Client: My target is an ATP synthase F1 delta/epsilon subunit N-terminal domain-containing protein from Candidatus Margulisiibacteriota.

Its sequence: MSQKLQCKIWSLKEKLFEGEIDSITYPNIDLGPTTILKDHIATVGLIKKGKLKYQANDELQSLEVSKGIIHVEKNQVVVLLMPS

My starting minibinder, 94 residues long: SEEEEEEIEEEVEELERKFREGGGSTTSVYLPDKSKGRGLFFSYDRKKGRALISLKSPDSPPLPPKMSLEKFIAVAKDFAREFLKLELEEEEEQ

In silico complex, binder last:
């Protein structure tokens, strides 16, 4: 039985989301749109301007972002965003 | 204000200096929120080139892929500057 990703998305001011997700796609500064699924290897990525998309409760959520950093480890995804 | 912006830049320059001139294999800096309960944490592992920037003092270690010190410092300065500006704006509004 596969575990789902646990996701926390924060700005410098407040928590924007916390919960289980199926996937998250972020605009990687070097690679462009990059998708993280369950059991992804540990990684850190820099987020550029674009849309951050994540699938939660069978609904696709979309968030406009400017800059940020994403940390992925052991099905934990933590995103820290700068103000737009 | 111009004085507040100068103070922010001095703190940002000090953060840069700590990472460029830090001893040991890992350097960490914590910027506390004067109001309470939160802060911005930076950690860079010189030996492996691994980085962490996180709100509060997180338990996660710096992670791959490698990030050059120059890229880390640039990103860290941007985060620190914005965090310090927001702290000042919140104090003035409250």
């Amino acid at each position: 039985m596969s575990q789902k990703l646990q996701c926390k998305i924060w700005s410098l001011k407040e928590k924007l989301f916390e919960g289980e997700i199926d996937s998250i796609t972020y605009p990687n500064i070097d690679l462009g749109p990059t998708t993280i699924l369950k059991d992804h290897i540990a990684t850190v990525g820099l987020i550029k301007k674009g849309k951050l998309k994540y699938q939660a409760n069978d609904e696709l959520q979309s968030l406009e972002v400017s800059k940020g950093i994403i940390h992925v480890e052991k099905n934990q995804v933590v995103v820290l965003l700068m103000p737009s | 204000s111009e004085e507040e912006e100068e103070e922010i830049e001095e703190e940002v320059e000090e953060l840069e200096r700590k990472f460029r001139e830090g001893g040991g294999s890992t350097t960490s800096v914590y910027l506390p929120d004067k109001s309470k309960g939160r802060g911005l944490f930076f950690s860079y592992d010189r030996k492996k080139g691994r980085a962490l920037i996180s709100l509060k003092s997180p338990d996660s270690p710096p992670l791959p892929p490698k990030m050059s010190l120059e890229k880390f410092i640039a990103v860290a300065k941007d985060f620190a500057r914005e965090f310090l500006k927001l702290e000042l704006e919140e104090e003035e509004e409250q």

Where do they meet?

Consultant: On a largely hydrophobic surface formed by target strand residues W10, L46, I69, H71 and L80 and loop residues L12 and M82. The binder covers it with its second helix, its third strand and the loop between them. Structures and binding changes alike come from computation on predicted interfaces, not from measurement.

Client: How would you describe the impact of L52Q with F79V on binding?

Consultant: Negative, most likely. In the starting binder, strand residue L52 rests on target H71, and helix residue F79 nestles among target L12, G68, I69, L80 and M82. The variant cannot be placed reliably, but valine is probably too short to fill that space.

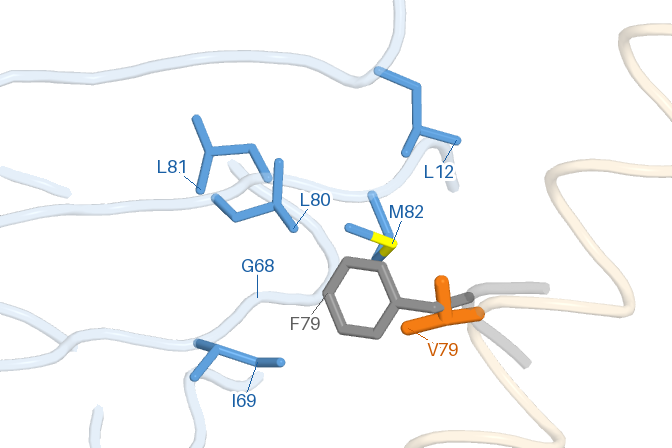
F79V near target L12, I69, L80 and M82, with the old side chain gray, the new one orange and target residues blue. In every panel, a dashed line is a polar contact in that particular model; the discussion ignores those that don't recur across predictions.

Client: Does K47R with P64V improve binding?

Consultant: Yes, the predicted gain is large, and this becomes the current lead. Binder loop position 47 has no stable contact either way. P64 lay against target A42 and shared a backbone hydrogen bond with target V44, whereas V64 only grazes target H71.

The interface rearranges: the binder's third strand gives up some packing, while its L40, S60 and P61 gain target L12, W10 and K8, respectively. Removing a rigid proline may let the loop settle differently, though neither substitution is tested alone.

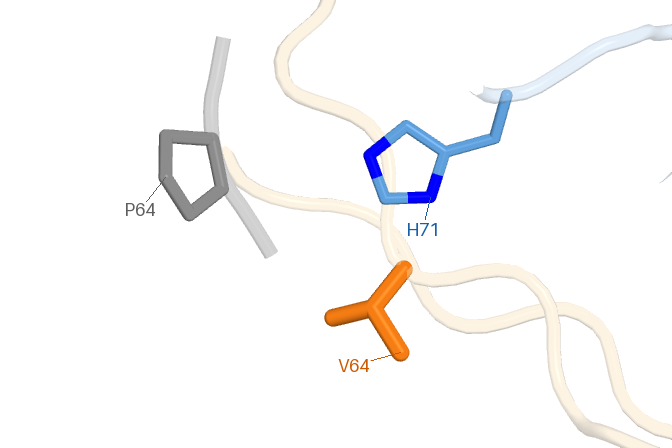
P64V beside target H71, with the old binder laid onto the new pose.

Client: Can the F83W and L86F variant out-bind the current lead?

Consultant: No, it is predicted to fall far short. On the binder's helix, W83 presses on target L12, which F83 only brushed. But F86 keeps just target K13, where L86 also reached L12, and binder L40 loses L12 too. The larger rings may crowd this target loop.

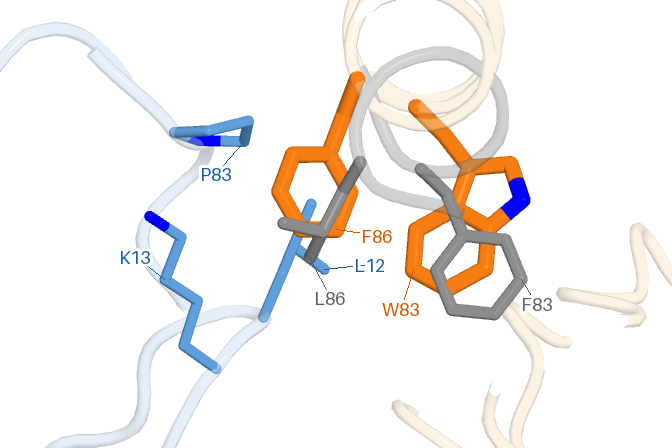
F83W and L86F near target L12, K13 and P83.

Client: Explain briefly how R38Y, D78E and F79V change binding.

Consultant: They sharply erode predicted binding. Binder loop position 38 loses its hydrogen bond to the backbone of target K13. On the helix, E78 preserves the salt bridge to target K67 but leaves target M82, while V79 retains only M82 from the phenylalanine's broad patch. Lost hydrophobic packing plausibly outweighs the contacts gained elsewhere.

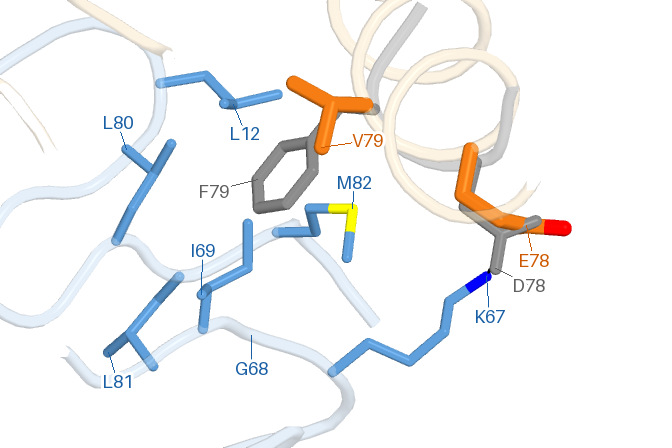
F79V and D78E near target L12, K67, I69, L80 and M82.

Client: What impact do F79Y and E90R have?

Consultant: Negative, by prediction. Binder Y79 keeps most of the ring's packing, loses target G68, and hydrogen-bonds to the backbone of target I69 and L80. Those bonds may not repay the cost of burying a hydroxyl. Farther along the helix, R90 loses the glutamate's faint contact with target K13, so either substitution could be responsible.

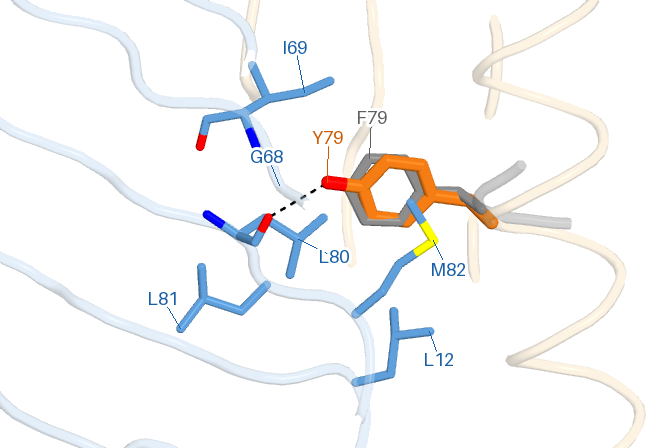
F79Y among target L12, G68, I69, L80 and M82.

Client: Do L63E, E82L and L86N improve binding?

Consultant: No, they make modelled binding much worse, leaving no trustworthy placement. In the current lead, loop residue L63 sits on target I69, V78 and L80, where a carboxylate would be costly to bury. Binder E82 lies against target M82 and P83, and binder L86 against target L12 and K13, so the helix may suffer as well.

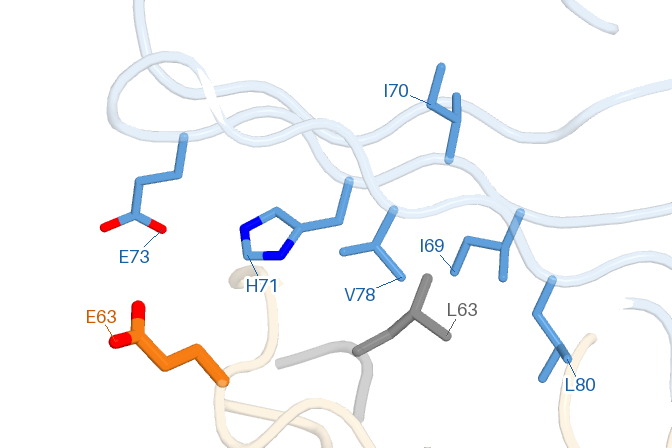
L63E near target I69, V78 and L80, with the variant laid onto the earlier design's pose.

Client: Can the L55A and E90R variant beat the current lead?

Consultant: No, it is expected to trail badly. Binder strand position 55 still touches target L12, but alanine offers less hydrophobic surface. Binder R90 puts a positive charge near target K13, where glutamate was complementary, and binder D78 loses its salt bridge to target K67. Thinner packing and repulsion could both contribute.

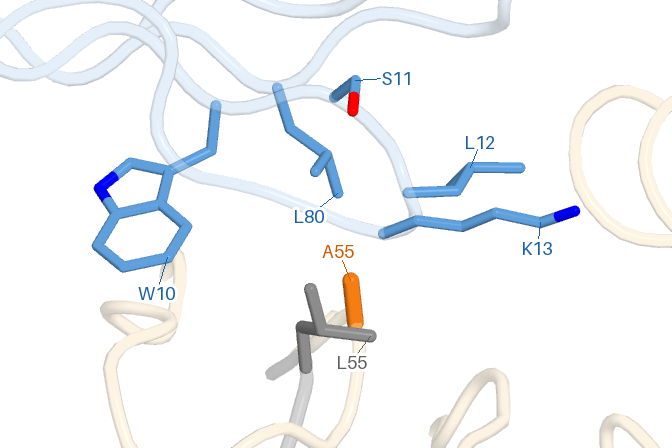
L55A near target W10, L12 and L80.

Client: How do K56E, D59G and S60A change binding?

Consultant: They boost predicted binding, and all three join the current lead. The contacts don't explain why. Binder strand position 56 still has no lasting partner, while in the loop, 59 still skims target W10 and 60 still rests on it. Less polar residues may suit the neighborhood of that indole ring.

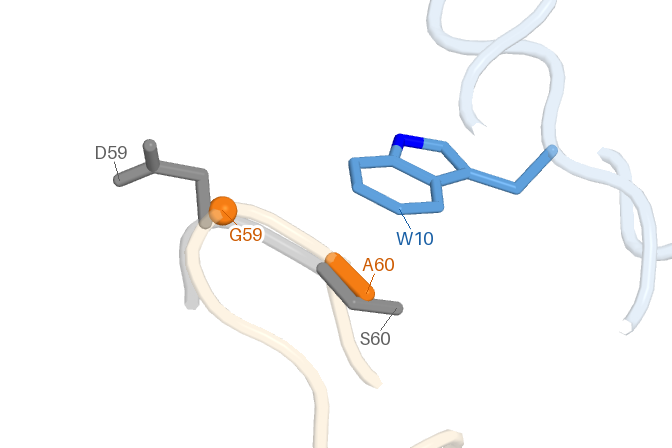
S60A and D59G beside target W10.

Client: How would you describe the effect of R38F, L63V and E90R?

Consultant: Strongly negative, most likely. Binder V63 holds target I69 and L80 but no longer reaches V78, suggesting that leucine's length matters as well as its hydrophobicity. Binder F38 gives up light contact with target L12 and K13, and binder R90 with K13.

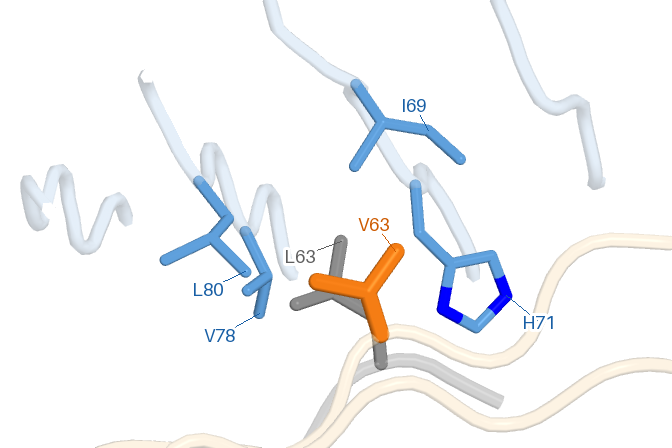
L63V near target I69, H71, V78 and L80.

Client: Does K71R with E82L help?

Consultant: No, predicted binding is much worse. On the current lead's helix, K71 leans on target L46 and E82 on target M82. The variant has no dependable pose, so its contacts cannot supply a reason. Both variants containing E82L share that problem, which casts suspicion on it without isolating it.

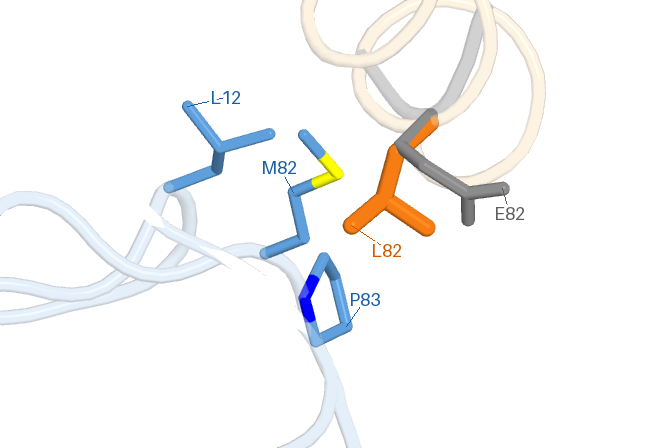
E82L near target L12, M82 and P83, with the variant laid onto the earlier design's pose.

Client: Can a variant with R38I, G59I and P62Y out-bind the current lead?

Consultant: No, it falls far short in the prediction. These binder loop positions all lose light contacts: 38 with target L12 and K13, 59 with target W10, and 62 with target V78. Binder L40 also leaves target L12, and binder P65 leaves target H71. The new side chains may disturb the loops without finding anything to grip.

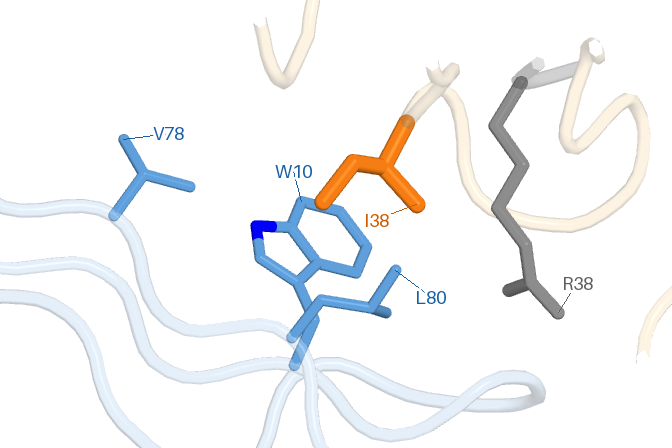
R38I with target W10, V78 and L80, the old binder laid onto the new pose.

Client: Explain what G59M and P61Y do to binding.

Consultant: They are expected to erode it severely. Binder P61 fitted against target K8, W10 and V78, and G59 grazed W10, but neither replacement keeps a stable contact. The pose shifts, taking binder A60 off target W10 and binder L63 off target I69 and V78. This loop probably depends on compact residues for its fit.

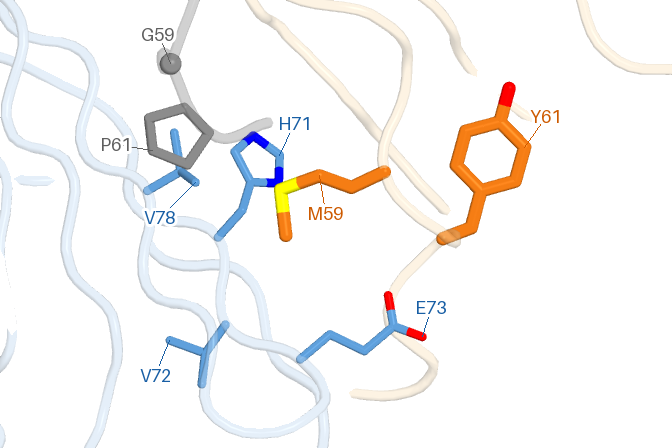
P61Y and G59M with target H71, E73 and V78, the old binder laid onto the new pose.

Client: What is the impact of A60Y with K71I?

Consultant: Very negative, most likely. Binder Y60 still lies on target W10, but binder L55 loses that tryptophan, perhaps displaced by the added bulk. On the helix, I71 only skims target L46, where lysine packed against it. Isoleucine branches close to the backbone, which may suit this helical site poorly.

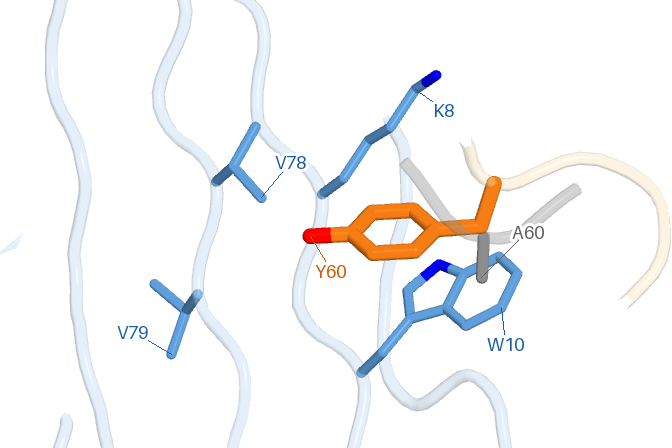
A60Y near target K8, W10 and V78.

Client: Do I53W, L55M and E90A improve binding?

Consultant: No, computed binding drops steeply. On the binder's strand, W53 turns glancing contact into packing on target I69 and H71, and M55 keeps target W10, L12 and L80. However, binder A60 and P61 both lose W10, and A90 no longer brushes target K13. A bulkier strand may gain its contacts at the loop's expense.

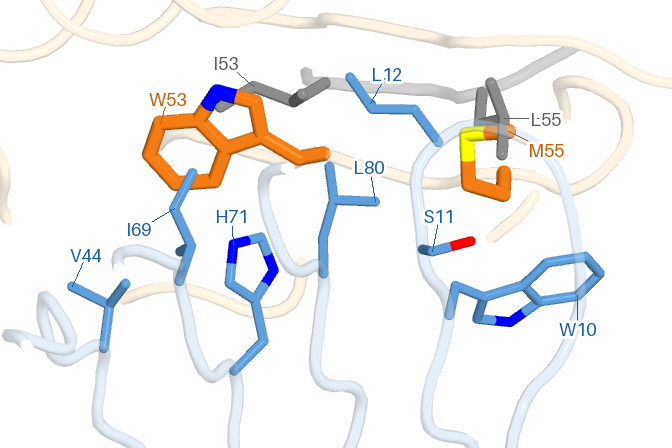
L55M and I53W near target W10, L12, I69, H71 and L80.

Client: Can the R38D, K66F and E82D variant overtake the current lead?

Consultant: No, it is predicted to lag far behind. Binder D38 loses arginine's light touch on target L12 and K13, while loop position 66 still only grazes target V44. Binder D82 keeps target M82 and adds target P83 and a salt bridge to target K67. With further salt bridges appearing elsewhere, the contacts don't account for this result.

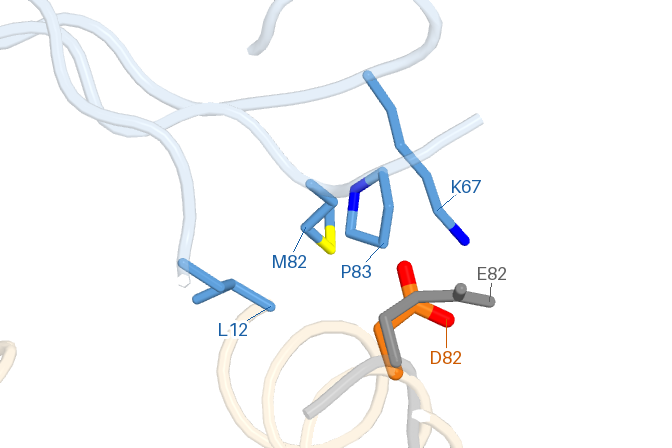
E82D near target K67, M82 and P83.

Client: Briefly, how do A60P, K71E and F83Y change binding?

Consultant: They greatly weaken it in the model. Binder P60 keeps target W10 and adds V78, but its neighbor P61 loses W10. On the binder's helix, E71 leaves target L46, and Y83 loosens phenylalanine's hold on target L12. A stiffer loop and more polar groups facing leucines are plausible causes.

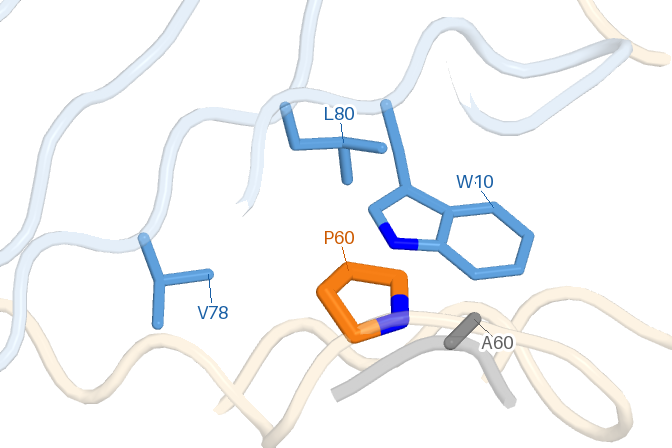
A60P near target W10, V78 and L80.

Client: How would you describe the impact of D33G, K71L and E93A?

Consultant: Positive, most likely, and this variant becomes the current lead. Binder L71 sits on target L46 as lysine did, offering a hydrophobic partner without the charge. Binder positions 33, in a loop, and 93, on the helix, have no stable contact before or after.

Elsewhere, binder R38 gains a hydrogen bond to the backbone of target L12 and binder R50 a salt bridge to target E73, while binder V75 leaves L46. The leucine pairing is a reasonable explanation, but the credit belongs to the set.

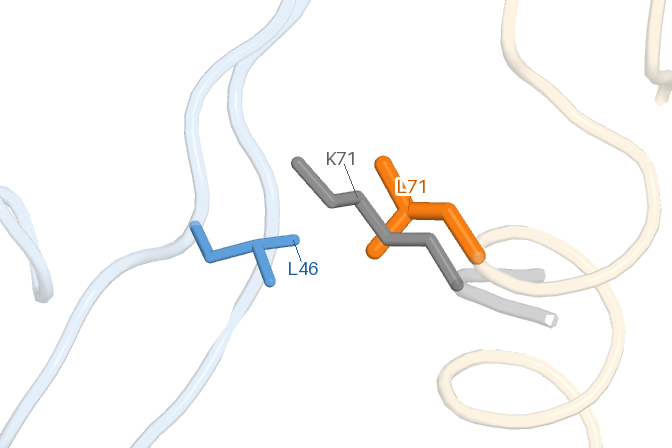
K71L beside target L46.

Client: Which design is best overall?

Consultant: That one, carrying D33G, K47R, K56E, D59G, S60A, P64V, K71L and E93A. It is predicted to bind far better than the start, with a confidently modelled interface.

Its sequence: SEEEEEEIEEEVEELERKFREGGGSTTSVYLPGKSKGRGLFFSYDRRKGRALISLESPGAPPLVPKMSLELFIAVAKDFAREFLKLELEEEEAQ

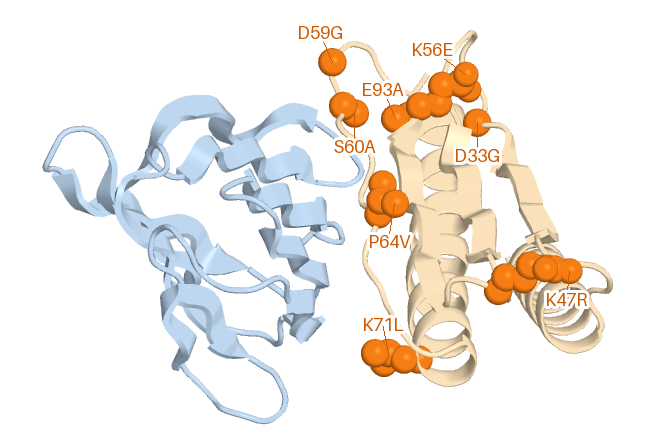
The final complex, with the target pale blue, the binder pale orange and side chains that differ from the start as orange spheres.

Client: What does this target want from a binder?

Consultant: The predictions favor closely fitted hydrophobic side chains at the center: phenylalanine at binder 79 among target L12, I69, L80 and M82, and leucine at binder 63 across target I69, V78 and L80. They also favor leucines at binder 40, 55 and 86 around target L12, and at binder 71 against target L46. Beside target W10, they prefer the binder's compact G59, A60 and P61, with valine farther along at 64.

Around the edge, the favored design pairs binder D78 with target K67, binder R50 with target E73, and binder R38 with the backbone of target L12, and keeps binder E82 against target M82.

The predictions argue against shortening binder 55, 63 or 79, adding polarity at 63 or 79, putting arginine at 90 near target K13, and adding bulk at 53, 59 to 62, 83 or 86. Because every variant combines substitutions, these preferences are inferences, and extra contacts alone do not guarantee better predicted binding.